# Reshaping a minibinder against a MaoC family dehydratase

The target, a MaoC family dehydratase from Nostocales: MAQELQRDREQVHNVVNSITPVSVGEKIVRQMRLNEREISQFAHLVGDPNLLHHDAEYARKTRFGSIIVCGPHISSLMMGLAAQHFSQNYAIVGLDFSIQFLKAIKARELIDMEWEVVGTQYKDSLNGEILDLKGKITNEQGVIAVKSHSKVLVTKEF

The starting binder, 64 residues long: SAYFGNFRFSFRFSDDVTMEDLKEKYRELKRLLREARRAGNPELTAAYAMLLMIMFGVPPRLLS

In silico complex, binder last:
Amino acid sequence: MAQELQRDREQVHNVVNSITPVSVGEKIVRQMRLNEREISQFAHLVGDPNLLHHDAEYARKTRFGSIIVCGPHISSLMMGLAAQHFSQNYAIVGLDFSIQFLKAIKARELIDMEWEVVGTQYKDSLNGEILDLKGKITNEQGVIAVKSHSKVLVTKEF
Amino acid sequence: SAYFGNFRFSFRFSDDVTMEDLKEKYRELKRLLREARRAGNPELTAAYAMLLMIMFGVPPRLLS
Repeated sequence: MAQELQRDREQVHNVVNSITPVSVGEKIVRQMRLNEREISQFAHLVGDPNLLHHDAEYARKTRFGSIIVCGPHISSLMMGLAAQHFSQNYAIVGLDFSIQFLKAIKARELIDMEWEVVGTQYKDSLNGEILDLKGKITNEQGVIAVKSHSKVLVTKEF
Repeated sequence: SAYFGNFRFSFRFSDDVTMEDLKEKYRELKRLLREARRAGNPELTAAYAMLLMIMFGVPPRLLS
């Protein structure tokens, strides 16, 4: 009942008023680059000592040829993109997340990050809306470096 | 740690999760992160920090 009524309420009026309306098909996008210092600082913060994230001379000699972004950094950027979009009066909680790292992301490489809303569902027990998100990161060569999926709760209570 | 190829990572809460379950998980992960840091364990520190950032949107600077 509440789940199927959520779409009707969004079309007629927003009964909850505490949840920002979201449409299936909506895309959340951001383009960015990360420099070597930013990459190393994040890897240090999360305790990842791998020289591929810290030492440009070491990384230059590998098949990557440069410093690469660590997995936790990429994952946090993707979840941060969703959080920034639903922004300031709401909490966002990842209920389900999966990410597949297909290509390394290099320092200074231009990337396009995207989430697409592919489903929405109001959840009474969590006093919020669950969004199904399909994500990707595309590099400047047009190659998909990352695929992701997430279910996120958007709620005022946390 | 570096990743290569088709490496995957995932987490999921059950469909019957409650708000209190989410809050308890948040508190648990914060405790585990503090314990991993005190023990000087970089692998566990990285794991718990990543989970807090991804699951609960914790900004990186609040993890220090």

The binder's strand pairs with the target strand spanning L95 to F101. Its first helix lies near target V93 and F158, and its second against helical target residues including V46, P72 and M79. Mutations always refer to the binder.

All structures and binding effects here are computed predictions, not measurements.

## 1. L22A, R61K

The L22A/R61K variant is predicted to bind less strongly than the starting design. Binder L22, in the first helix, rests against target V93, L95 and F158, while loop residue R61 has no consistent partner. No reliable pose emerges, perhaps because alanine is too short to cover that hydrophobic patch.

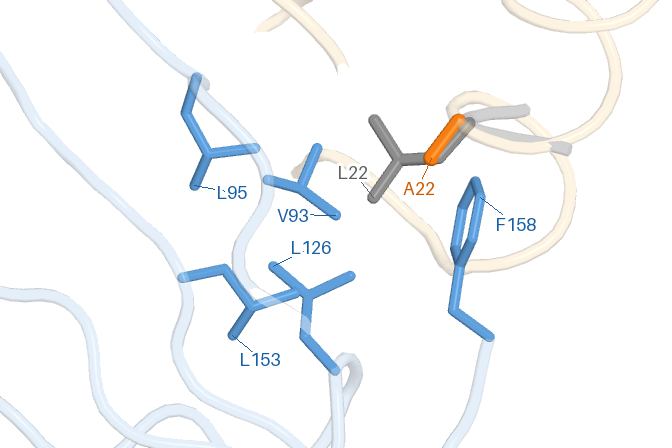
L22A overlaid on the earlier pose near target V93, L95 and F158, with the old side chain gray, the new orange and target residues blue. These views use one predicted model apiece and draw its polar contacts as dashes; the description keeps to bonds found in a majority of the models.

## 2. M19E, K23D, T45M

In the model, M19E, K23D and T45M together diminish affinity. Binder M19 and K23 both touch target F158, M19 also reaches L126, and T45 only grazes V46. The new placement is uncertain, but carboxylates plausibly suit this nonpolar surface poorly.

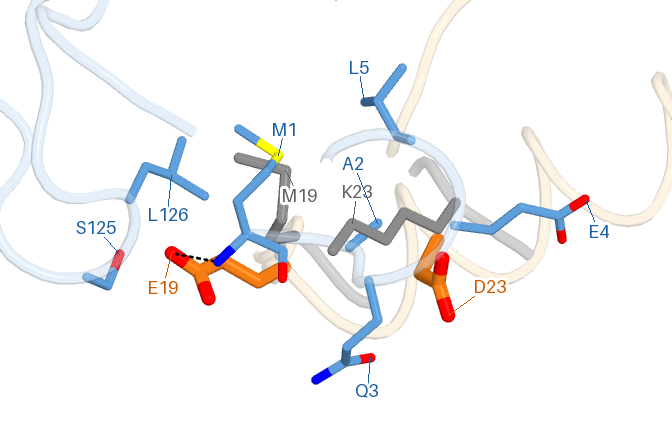
M19E and K23D, shown with target residues including S125 and L126.

## 3. F4L, F7L, R8M

Modeling suggests that, upon F4L, F7L and R8M, the binder roughly retains its affinity. Loop position 4 loses target R63 and F64, and strand position 8 loses its hydrogen bond to target Q100. Binder L7 keeps the backbone bond to target F101, and N6 adds another, possibly compensating. The starting design remains the best so far.

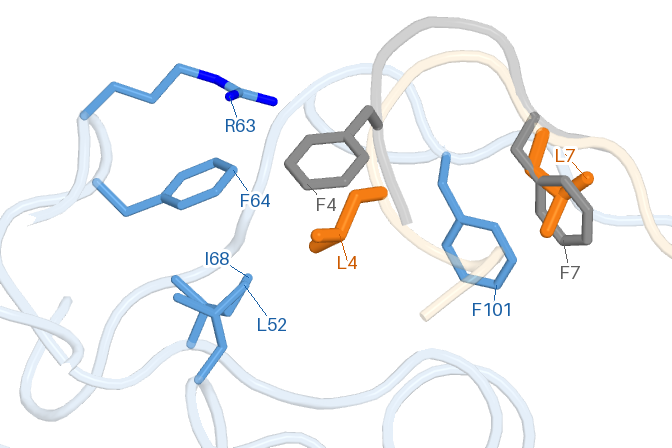
F4L and F7L with target R63, F64 and F101.

## 4. V17L, P60E

Owing to V17L and P60E, the complex is predicted to weaken. Both are loop positions: V17 brushes target S125 and L126, while P60 sits against target F42 and L45. With no dependable pose, one guess is that glutamate replaces a rigid, nonpolar contact with an unwelcome charge.

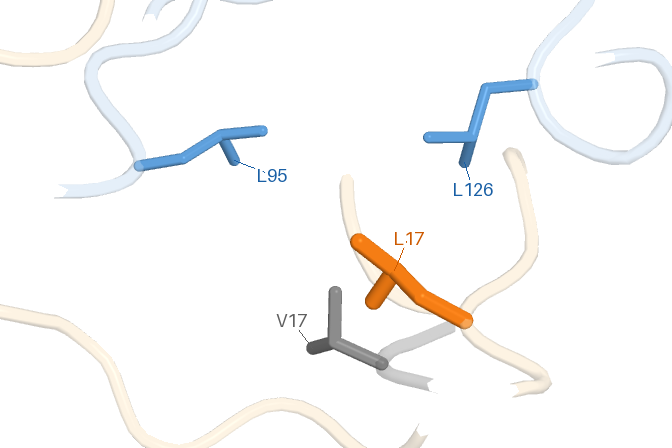
V17L near target L95 and L126.

## 5. F7N, G57N

The F7N/G57N variant is predicted to bind far more strongly and becomes the best design so far. Binder N7 gives up ring packing on target F101 but keeps the backbone hydrogen bond. In the loop after the second helix, N57 reaches target A83, where glycine had no lasting contact. That added contact may help, though neither mutation is tested alone.

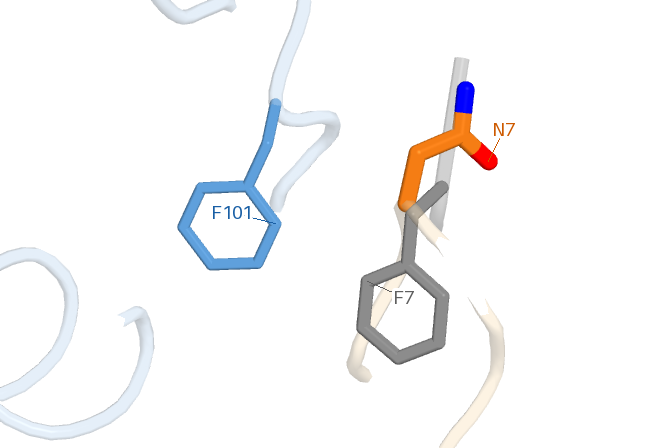
F7N beside target F101.

## 6. A46T, M50Q, N57M

A46T, M50Q and N57M seem to enhance predicted affinity, and all are carried forward. In the second helix, T46 keeps its backbone bond to target V46, adds hydrogen bonds to the V46 and G47 backbone, and touches P72. Threonine suits such a spot, offering both a hydroxyl and a methyl. Binder Q50 still meets target P72, while M57 extends beyond A83 to M79 and I92.

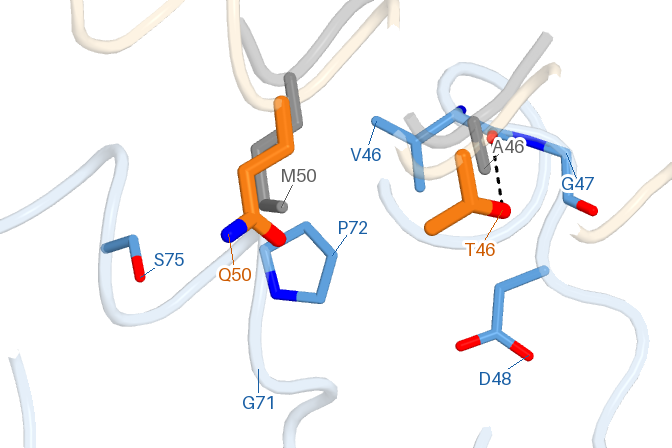
A46T and M50Q with target V46, G47, P72 and S75.

## 7. T18M, F56M

Modeling suggests that, upon T18M and F56M, the binder loses much of its affinity. Loop residue T18 hardly reaches target L126, whereas F56, ending the second helix, lies against target V93 and F158. The pose becomes unreliable, possibly because flexible methionine cannot replace the ring's broad face.

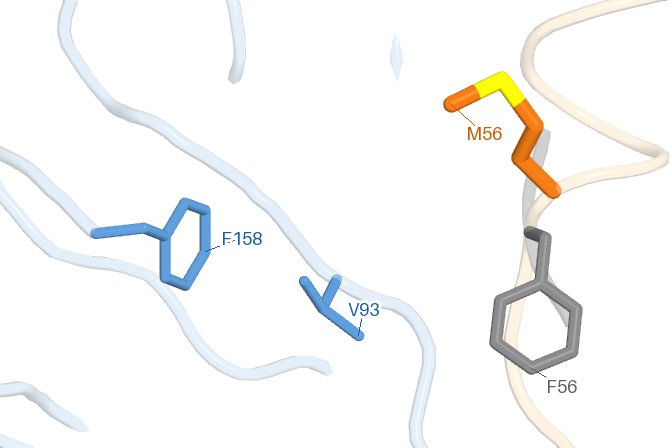
F56M with target V93 and F158.

## 8. S1D, R12Y, F56Y

Owing to S1D, R12Y and F56Y, the modeled complex weakens sharply. Position 1 stays unengaged, and Y12 forfeits arginine's salt bridge to target D96. Binder Y56 leaves target V93 and F158 for M79, A83, I92 and G94. The strand also slips: binder N7 pairs with target I99 instead of F101. The lost charge pair or the added hydroxyl at 56 could underlie the shift.

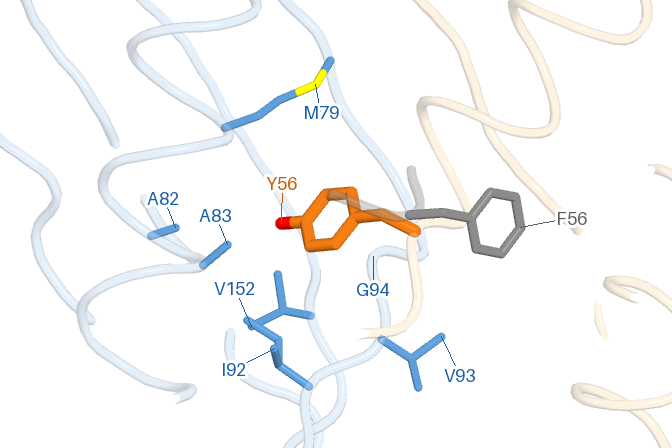
F56Y with target M79, A83, I92 and G94.

## 9. R8Y, M57Y, L63W

The R8Y/M57Y/L63W variant is expected to bind far less strongly than the best design so far. Binder R8 lies along target Q100, M57 fits against M79, A83 and I92, and L63 skims V46. The model cannot place the variant with confidence; bulky rings may crowd the interface.

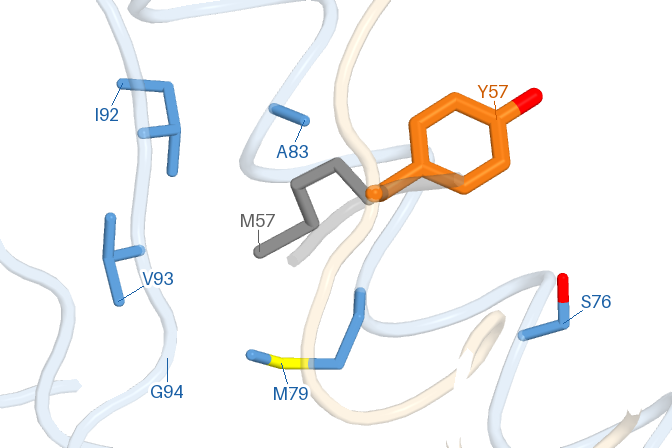
M57Y overlaid on the earlier pose, near target M79, A83 and I92.

## 10. Y3V, Q50M, M53I

Y3V, Q50M and M53I seem to reduce computed affinity. Loop position 3 loses a faint contact with target I68. In the second helix, M50 keeps target P72 but lacks glutamine's polar amide, and I53 retains target F42 while losing V46 and S76. The thinner packing may contribute.

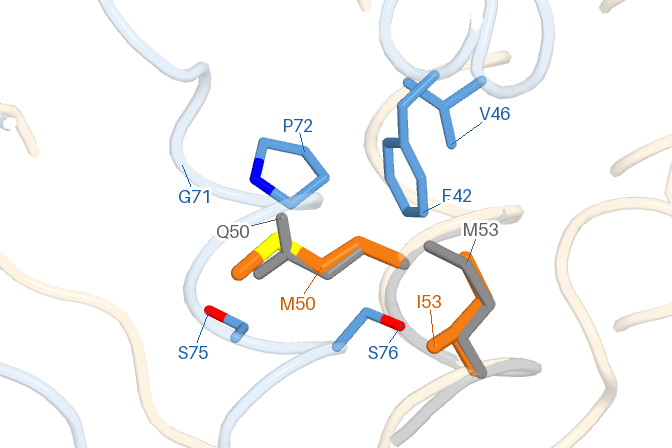
M53I and Q50M with target F42, V46, P72 and S76.

## 11. M53I, I54T, M57N

Modeling suggests that, upon M53I, I54T and M57N, the binder gains affinity, making this the best design so far. Here I53 nestles against target F42, P72, S75 and S76. Binder T54 keeps target F97 but releases S75 and M79, while N57 keeps M79 and I92 but releases A83. Binder Q50 now hydrogen-bonds to target S75.

M53I also appears in design 10, so its effect likely depends on its neighbors. The smaller T54 may let the helix settle differently.

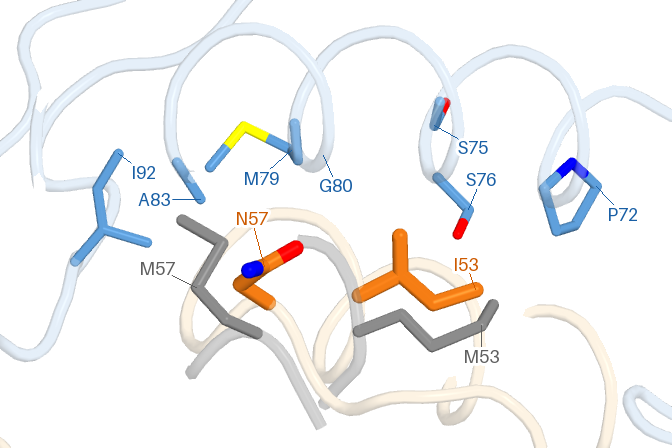
M53I and M57N with target P72, S75, S76, M79 and I92.

## 12. N7F, Q50M

Owing to N7F and Q50M, the complex is expected to weaken. Both restored side chains touch target F101, but methionine cannot keep glutamine's hydrogen bond to target S75. Binder Y3 also loses target F101, and T46 loses P72. The new hydrophobic contacts apparently do not repay these losses.

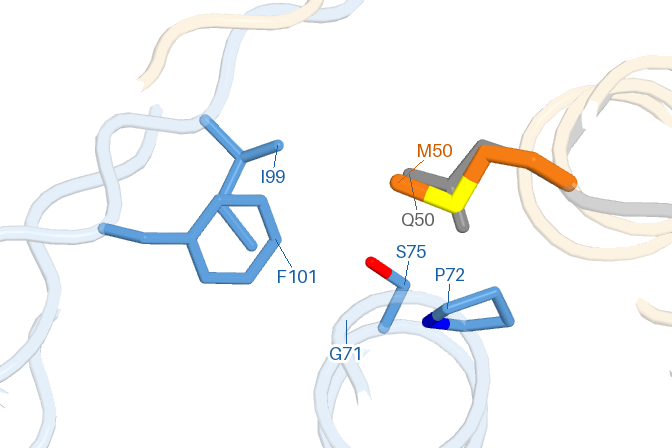
Q50M with target P72, S75 and F101.

## 13. N7D, I53F, N57G

The N7D/I53F/N57G variant is predicted to bind much less strongly. Binder D7 preserves the backbone bond to target F101, but the pose shifts. Binder F53 moves to target G80, A83 and Q84, G57 keeps only glancing contacts, and F11 loses target G94 and L95. Phenylalanine may be too large for isoleucine's niche.

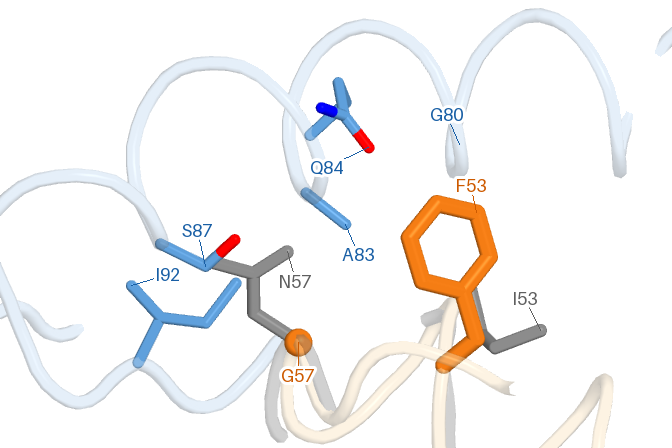
I53F and N57G near target G80, A83, Q84 and I92, with the old binder overlaid on the new pose.

## 14. Y3F, I53S, N57V

Y3F, I53S and N57V seem to diminish modeled affinity greatly. Position 3 loses target C70 and F101, and S53 finds no stable partner, probably being too small and polar. The binder shifts, with V57 touching target A83 and bonding to the I92 backbone, while Q50 hydrogen-bonds to target S76.

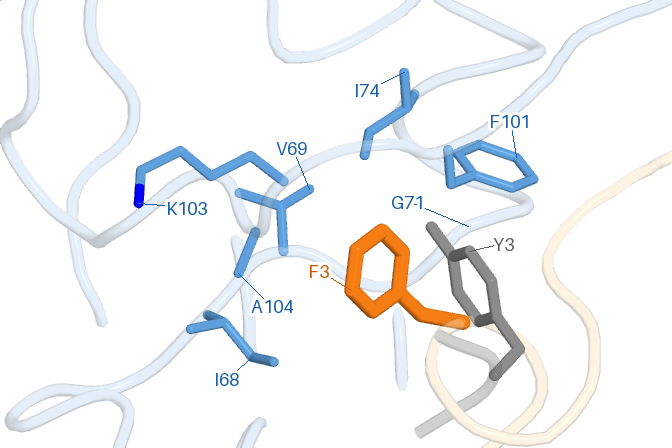
Y3F with target I68, I74 and F101.

## 15. F13Y, L22P, P60E

Modeling suggests that, upon F13Y, L22P and P60E, the binder loses a great deal of affinity. Binder F13, just past the strand, and L22 both cover target L95, while P60 touches F42. No trustworthy pose results. Proline may disrupt the first helix, and the other mutations bring polar groups to hydrophobic contacts.

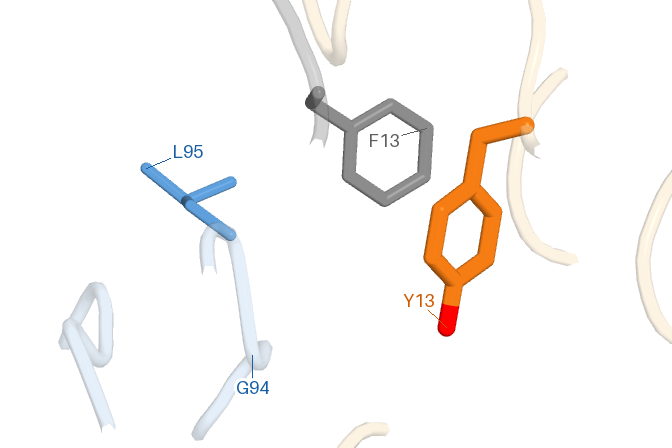
F13Y overlaid on the earlier pose, beside target G94 and L95.

## 16. F9L, A49R

Owing to F9L and A49R, the predicted complex weakens severely. Binder F9 rests on target F97 and I99 within the strand pairing, and A49, in the second helix, sits against target V46. The variant's pose is unresolved, but leucine may underfill one space while arginine overfills the other.

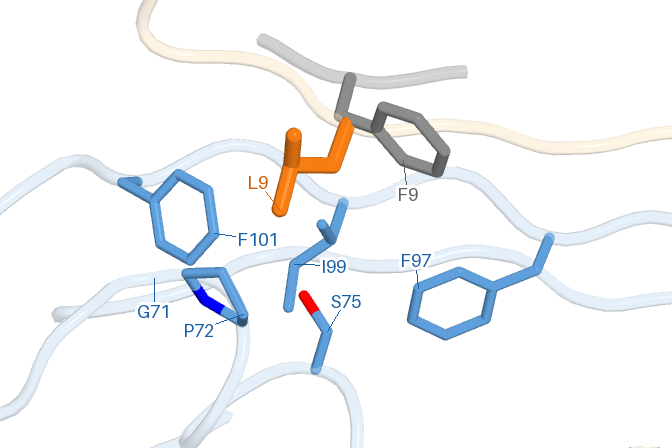
F9L with target F97, I99 and F101.

## 17. S1Y, K23I, I53V

The S1Y/K23I/I53V variant is computed to bind far less strongly. Binder S1 bonds through its backbone to target D48, and K23 bonds to the target E157 backbone while touching F158. Isoleucine cannot supply that side-chain bond, and valine shortens position 53. Either could matter, but no clear pose is available to check.

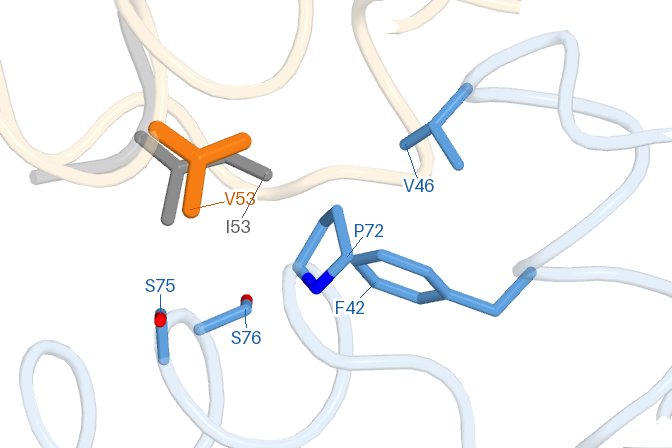
I53V overlaid on the earlier pose, near target F42, P72, S75 and S76.

## What this target wants

Design 11 is the best overall, with a confidently modeled interface and far stronger predicted binding than the start. It carries F7N, A46T, M50Q, M53I, I54T and G57N.

Its sequence: SAYFGNNRFSFRFSDDVTMEDLKEKYRELKRLLREARRAGNPELTTAYAQLLITMFNVPPRLLS

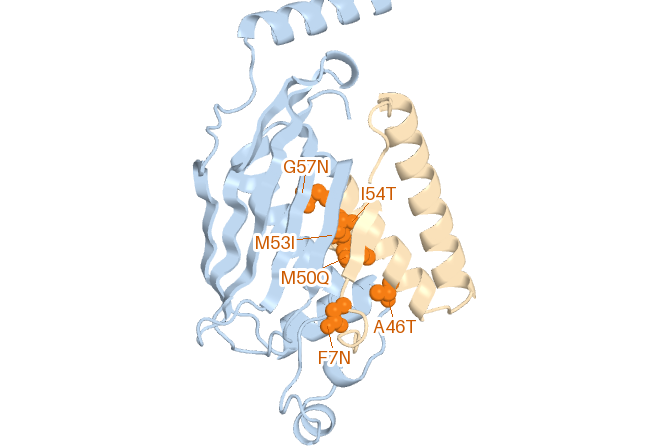
The final complex, with the target pale blue, the binder pale orange and side chains that differ from the start as orange spheres.

Because mutations come in groups, preferences at single positions are inferences. The predictions favor a binder strand held in register along target L95 to F101, with hydrophobic F9, F11 and F13, and with R12 opposite target D96. Position 7 bonds through its backbone and needs no ring. Binder M19, L22, K23 and F56 supply nonpolar contact around target V93, L95 and F158.

Along the second helix, the predictions favor mixed chemistry: T46 and Q50 for hydrogen bonds to target V46 and S75, a small A49, and a medium-sized hydrophobic I53 together with T54 and N57. They disfavor acidic residues at 19, 23 and 60, alanine or proline at 22, replacing F56, a ring at 57, and either a ring or a shorter side chain at 53.